Side chains at the interface of a minibinder and a DUF4440 protein

One target arginine stands out at this site, meeting both the second helix of an 89-residue minibinder and the glycine-rich loop that precedes it. The target is a DUF4440 domain-containing protein from an Acidobacteriota bacterium. All structures here are computed, so every effect on binding is a prediction rather than a measurement.

Target sequence: MGALEFSSRSQAADRGECKMTEAEVLRMHVDLFNGALKSRAWDQLAAIYSDDYMLVRPDGSVLSKEEVLKDLRVGGLEFKNIEIADTKVRIHGDTAILTAVSRTVTSRQAEATTSHFRLVAVYAAEQGRPRLVHFQSVLLPN

Starting binder sequence: PARDLSPEERARLIREALEALRELAQKLANRYGFPGGGAEKPDVQAFDAVAREAAKIREAYPEGSPEWLEHMQVWAEENLPLIRELLRR

The two are predicted to dock like this:
Amino acid sequence: MGALEFSSRSQAADRGECKMTEAEVLRMHVDLFNGALKSRAWDQLAAIYSDDYMLVRPDGSVLSKEEVLKDLRVGGLEFKNIEIADTKVRIHGDTAILTAVSRTVTSRQAEATTSHFRLVAVYAAEQGRPRLVHFQSVLLPN
Amino acid sequence: PARDLSPEERARLIREALEALRELAQKLANRYGFPGGGAEKPDVQAFDAVAREAAKIREAYPEGSPEWLEHMQVWAEENLPLIRELLRR
């Protein structure tokens, strides 16, 4: 057990408190992240974002955690529906890469749009918790 | 200060402007994606201003009423050129 003590420290960190299974990543994304967007629960959203979070927009612009939260608070964008399909979760250590096809209905100034994207969301264990560290999307045809 | 349009001409103008506004909304949603909706972008800010005016008219008057038609005609005359310019960007 003494030699395993050194391995136990690494093993405990590897196993962590974060359960990065496909099911947990999908719950995190679909229930918590998308849920926070739809309910405008900005404190919950801030708890999901890593402090070094990066959003890459389809136009190539980049937002930090603080910038995206500001955009959401002041922008008036409402998320009416977020449907996710064709999900794939790839686990690499304490990092999970989620890709999916999203059909998102948003409203801005009473004008509703439906957006069709392939998204990439990257979750990483930080201090025993999964955090969203990266999000980007690629526009899909109709 | 609405132009003198026939009922058919007015309906066509209003429809054209509303269709252009909807197309612009979709273009901006595609350009900026989610969750960051581009609130700091000048084209989004211009869209918001124009769209807010139309939404106020819809809230104030029943669609198709004489007041709605008059206000929407003025809105369309004032804003369709800007909407088209934003669509070209």

That arginine is Arg108. Every replacement is made in the binder, and each variant is compared with the baseline, the best design so far.

What does Ala51Gly do in the second helix? Predicted binding stays about the same. Removing the methyl group nearly ends the contact with target Gln109, which therefore seems to contribute little. Ala51 stays.

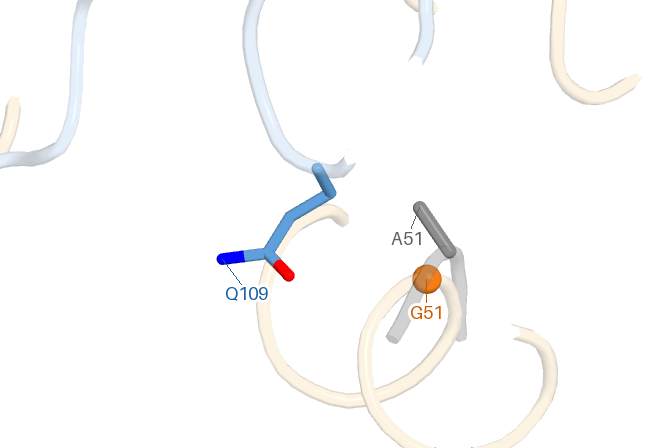
Ala51Gly beside target Gln109, with the old side chain in gray, the new in orange and target residues in blue. Dashes in these pictures mark polar contacts in a single prediction; the description keeps to bonds found in a majority of the models.

How does Arg31Lys fare in the first helix? The modelled interaction is essentially unchanged. The hydrogen bond to target Asp59 runs from backbone to backbone, so lysine keeps it, although binder Lys41 loses its salt bridge to that aspartate. The baseline stands.

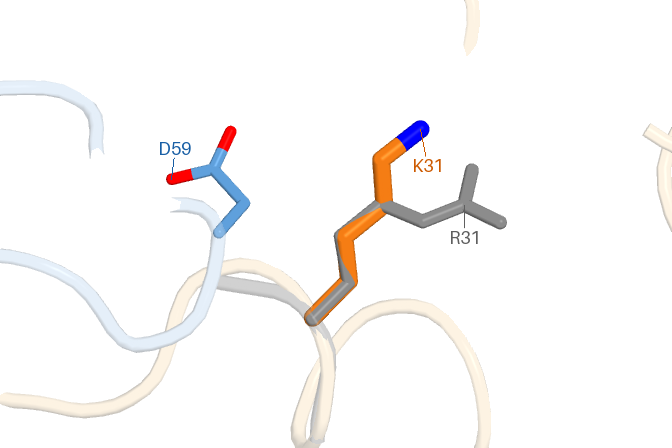
Arg31Lys beside target Asp59.

What follows from Ala39Gly in the loop? Predicted binding holds level. Glycine gives up alanine's packing against target Asp71 but preserves the backbone hydrogen bond. The salt bridge from binder Lys41 to target Asp59 again disappears without evident cost. Ala39 is retained.

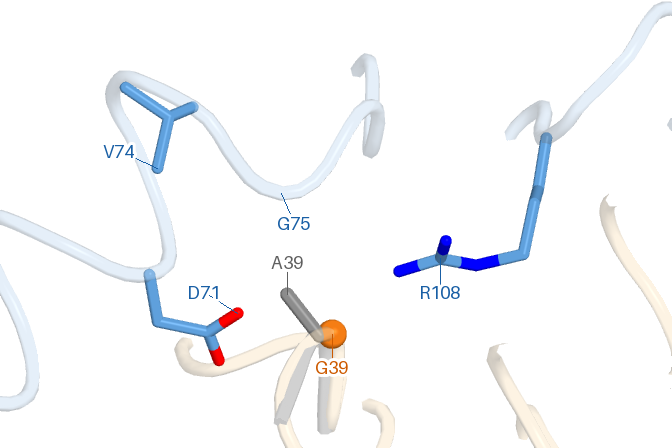
Ala39Gly with target Asp71, Val74, Gly75 and Arg108.

What happens with Arg22His in the first helix? It is predicted to boost binding. Arginine only grazes target Glu111, whereas histidine hydrogen-bonds to it, perhaps because the shorter side chain places its polar group better. Elsewhere, binder Phe34 gains contact with target Phe33, and binder Ala29 leaves target Thr113. His22 joins the baseline.

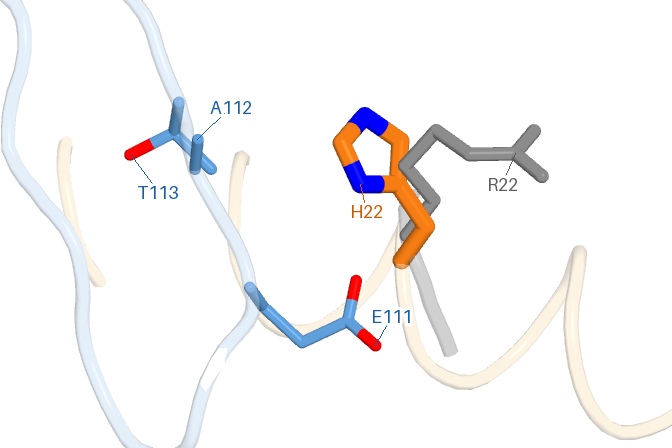
Arg22His with target Glu111, Ala112 and Thr113.

How do Tyr32Gln and Ala51Gln, one in each helix, fare together? The modelled interaction gets weaker. Tyr32 rests against target Arg57 and Asp59, while Gln32 offers only a hydrogen bond to Arg57. Gln51 adds a bond to the backbone of target Gln109 and touches Glu111. The new bonds may not repay the lost aromatic packing, but neither replacement is isolated. Both are dropped.

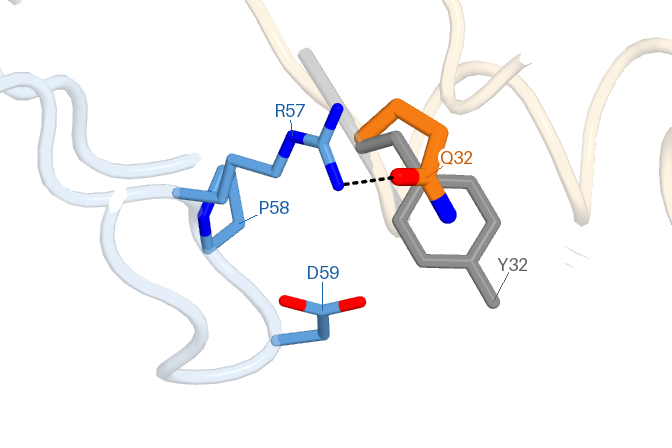
Tyr32Gln with target Arg57, Pro58 and Asp59.

What is the effect of Ala25Thr in the first helix? It is predicted to diminish binding sharply. Alanine sits against target Glu111, and with threonine the binder cannot be placed reliably. A side chain that branches next to the backbone may suit this helical position poorly. Ala25 stays.

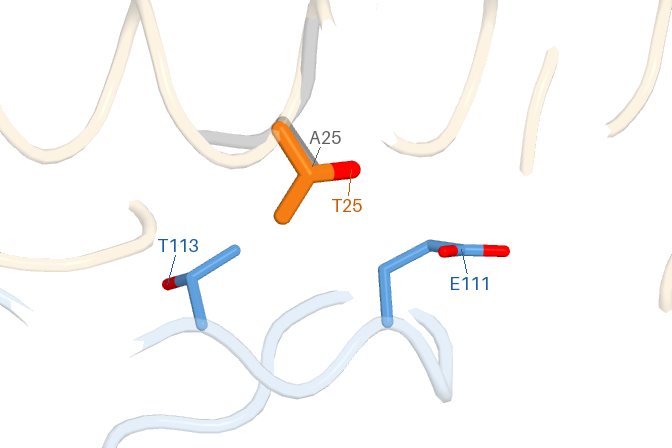
Ala25Thr laid onto the baseline's pose, near target Glu111 and Thr113.

What comes of His22Trp in the first helix with Phe47Tyr in the second? The modelled interaction gets much weaker. Trp22 bonds to the backbone of target Ala112 instead of to Glu111. Phe47 touches target Arg108, Gln109 and Glu111, but Tyr47 keeps only Arg108. Binder Ala25 and Val44 also lose contacts, suggesting that the bulkier pair unsettles this patch. Neither is kept.

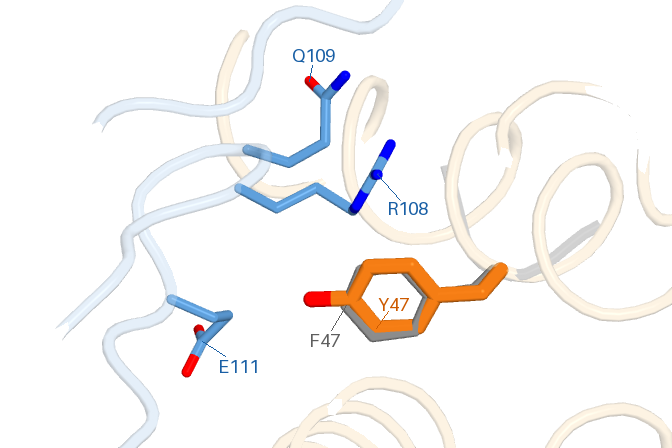
Phe47Tyr with target Arg108, Gln109 and Glu111.

How does Gly37Asp in the loop combine with Ala51Ser? The pair is predicted to diminish binding greatly, and no dependable bound structure emerges. The backbone of Gly37 hydrogen-bonds to target Asp71 and Arg108, where aspartate could bring crowding and repulsion from Asp71. That is plausible, though Ser51 may also contribute. The baseline stands.

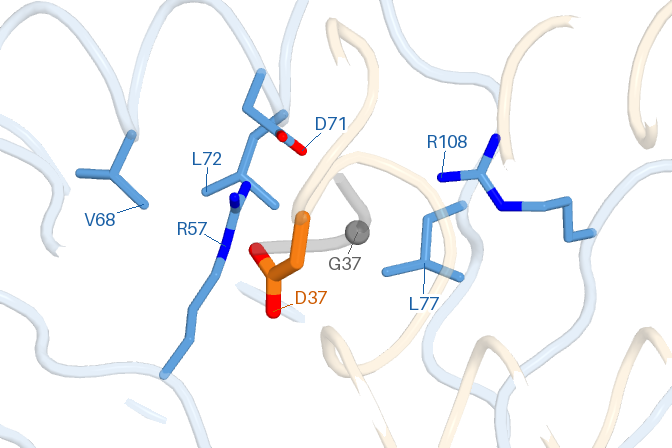
Gly37Asp overlaid on the baseline's pose, with target residues including Arg57, Asp71 and Arg108.

What about His22Thr with Gly38Trp in the loop? The modelled interaction gets weaker. Thr22 still bonds to target Glu111, and Trp38 keeps the backbone bond to target Asp71 while adding contact with Leu77 and Arg108. However, binder Gly37 switches its hydrogen bond from target Arg108 to Arg57, so the added packing may come at the expense of loop geometry. Both are discarded.

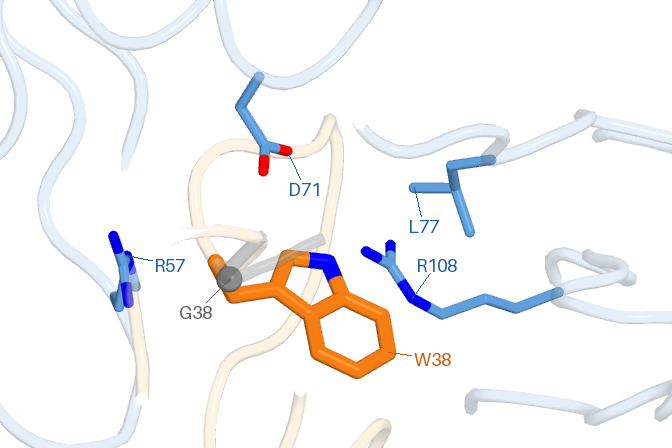
Gly38Trp with target Arg57, Asp71, Leu77 and Arg108.

What do the neighboring loop replacements Gly33Ala and Phe34Gly do? The modelled interaction gets stronger. Gly33 only brushes target Pro58, whereas Ala33 nestles against Pro58 and Phe117 and makes a backbone hydrogen bond to Ser137. Gly34 surrenders broad hydrophobic packing, including with target Leu37, Phe79, Phe117 and Phe135, while binder Pro35 trades target Phe79 for Phe33. The loop may settle better without the ring, but the credit belongs to the pair. Both enter the baseline.

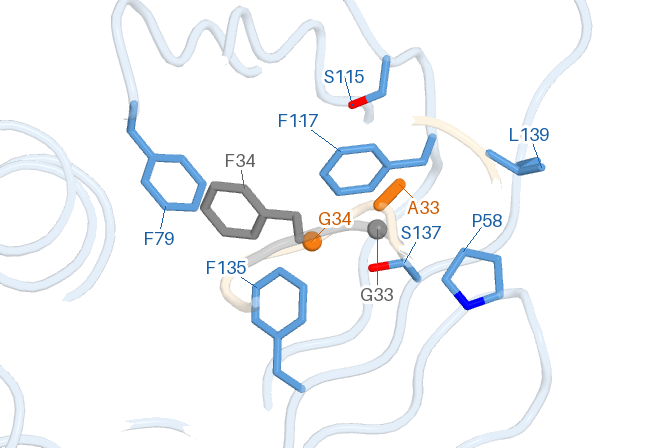
Gly33Ala and Phe34Gly with target residues including Pro58, Phe117, Phe135 and Ser137.

How does Arg31Ile fare alongside Asp48Tyr in the second helix? The pair is predicted to diminish binding severely, leaving the binder's position uncertain. Tyrosine cannot reproduce the salt bridge from Asp48 to target Arg108, and branched isoleucine might disturb the backbone bond to target Asp59. This variant cannot separate those possibilities, and it is dropped.

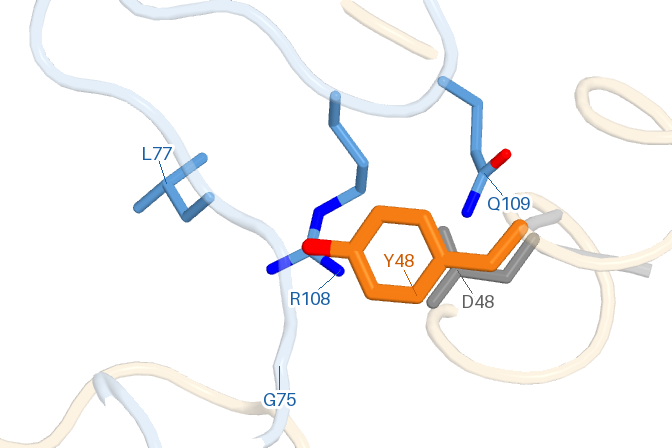
Asp48Tyr laid onto the baseline's pose, near target Gly75, Leu77, Arg108 and Gln109.

What results from Ala25His with Phe47Glu? The modelled interaction gets weaker. His25 extends alanine's reach to target Arg108 and Thr113 and bonds to the backbone of Glu111. Glu47, however, loses almost all the ring's packing, and binder Val44 parts from target Arg108. These losses probably outweigh the gains. Neither replacement is adopted.

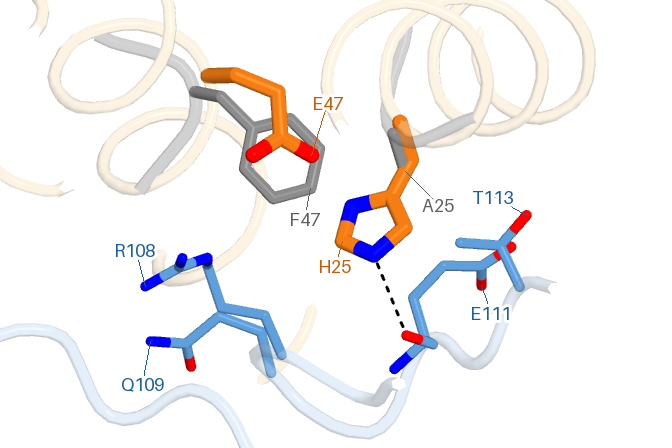
Ala25His and Phe47Glu with target Arg108, Gln109, Glu111 and Thr113.

What happens when Gln26Asn in the first helix accompanies Ala33Tyr? The modelled interaction gets far weaker, with no trustworthy arrangement of the complex. Asparagine may be too short for glutamine's bond to the backbone of target Thr114, and tyrosine may overfill alanine's space by target Pro58 and Phe117. The baseline stands.

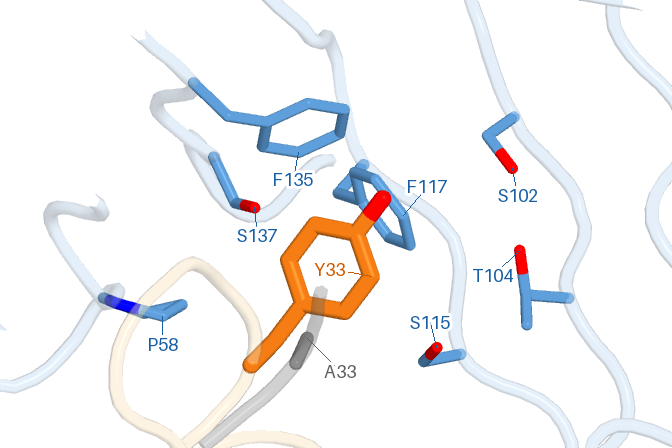
Ala33Tyr overlaid on the baseline's pose, with target residues including Pro58, Phe117 and Ser137.

How do Gln26His and Ala33Asp perform at the same positions? They are predicted to diminish binding. His26 preserves the contacts with target Thr113 and Thr114. Asp33 leaves alanine's niche for target Leu77, Thr106 and Arg108, forming a salt bridge with Arg108 while binder Asp48 loses its own. A charge seems ill suited to that largely nonpolar niche. Both are set aside.

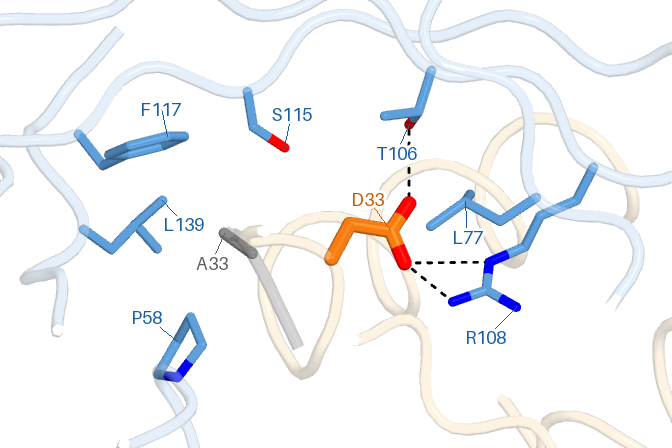
Ala33Asp with target residues including Pro58, Leu77, Thr106 and Arg108.

What follows from Gln26Tyr with Gly34Ile? The modelled interaction gets weaker. Tyr26 bonds to target Asn142 in place of Thr114. Ile34 presses against target Phe117 and Phe135, which glycine scarcely reaches, but binder Ala33 loses target Pro58, Phe117 and Ser137. Bulk at position 34 may displace its neighbor. Neither is carried forward.

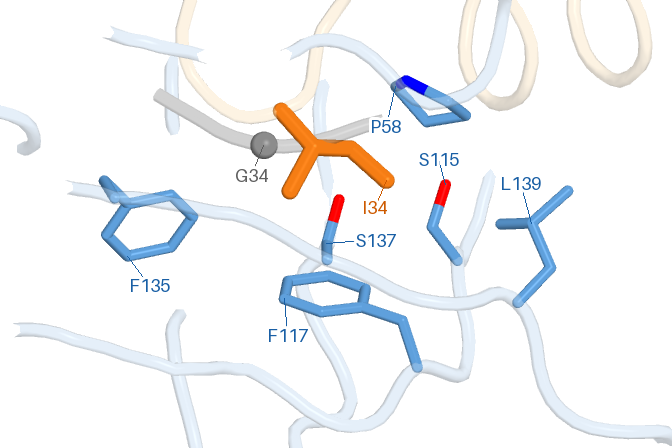
Gly34Ile with target residues including Pro58, Phe117, Phe135 and Ser137.

What does Asn30Asp in the first helix do together with Ala51Gly? Predicted binding hardly moves. Aspartate resembles asparagine in shape and still lies against target Leu139, while glycine again loosens the contact with target Gln109. The baseline is unchanged.

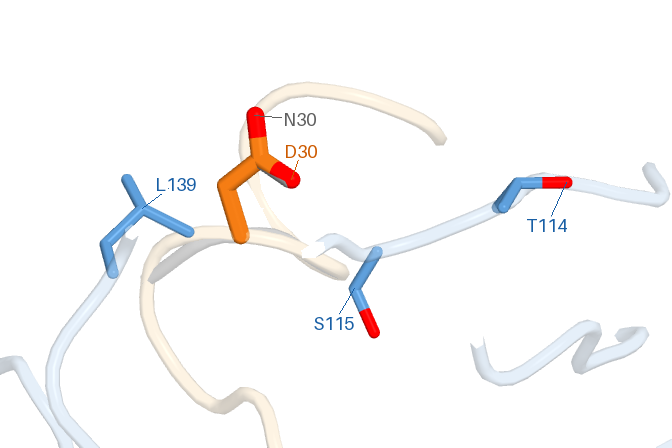
Asn30Asp with target Thr114, Ser115 and Leu139.

How does Arg31Lys combine with Asp48Tyr? The modelled interaction stays about as strong. Lys31 keeps the backbone bond to target Asp59 and adds packing there. Tyr48 still touches target Arg108 and Gln109, without the salt bridge. Since tyrosine is tolerated here, the earlier severe loss more likely reflects Ile31 or that particular combination. Neither replacement is kept.

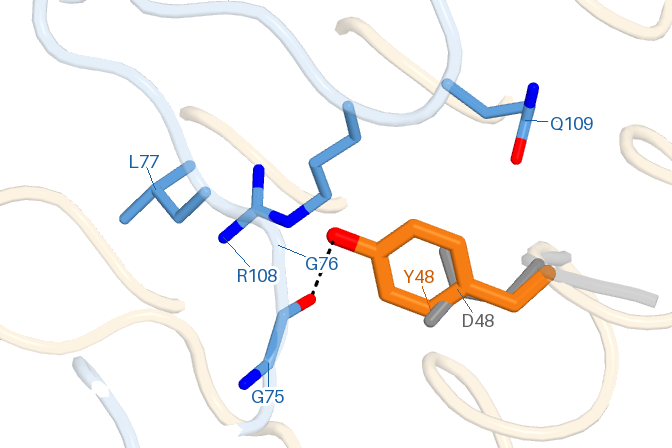
Asp48Tyr with target Gly75, Gly76, Leu77, Arg108 and Gln109.

The best design overall carries Arg22His, Gly33Ala and Phe34Gly. It is predicted to bind more strongly than the start, and its interface is modelled with confidence.

Final binder sequence: PARDLSPEERARLIREALEALHELAQKLANRYAGPGGGAEKPDVQAFDAVAREAAKIREAYPEGSPEWLEHMQVWAEENLPLIRELLRR

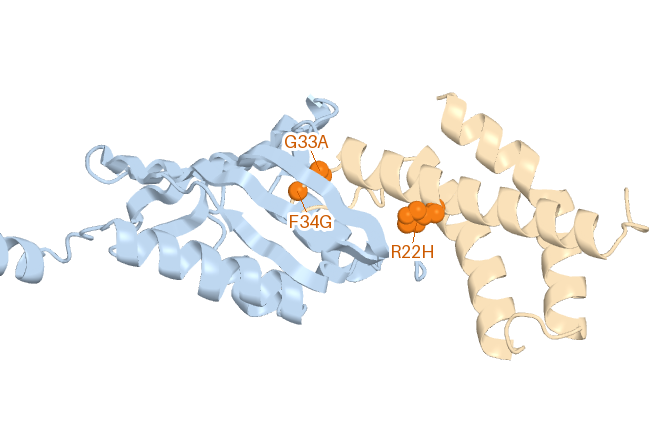
The final complex, with the target in pale blue, the binder in pale orange and side chains that differ from the start as orange spheres.

Against this target, the predictions favor a binder loop built from small residues. Ala33, paired with Gly34, fits by target Pro58, Phe117 and Ser137, and Pro35 covers a neighboring hydrophobic patch. Binder positions 37 to 39 offer backbone hydrogen bonds to target Asp71, with glycine favored at 37 and 38 and either alanine or glycine accepted at 39.

In the binder's helices, the predictions favor His22 bonding to target Glu111, a small Ala25, Gln26 reaching the backbone of target Thr114, and aromatic packing from Tyr32 and Phe47 against target Arg57 and Arg108 respectively. Binder positions 30, 31, 48 and 51 allow some variation. Threonine at 25 is the clearest thing to avoid. On the less certain evidence of paired replacements, the predictions also disfavor isoleucine at 31, aspartate at 33 or 37, bulky side chains in the loop, tryptophan at 22 and more polar substitutes for Phe47.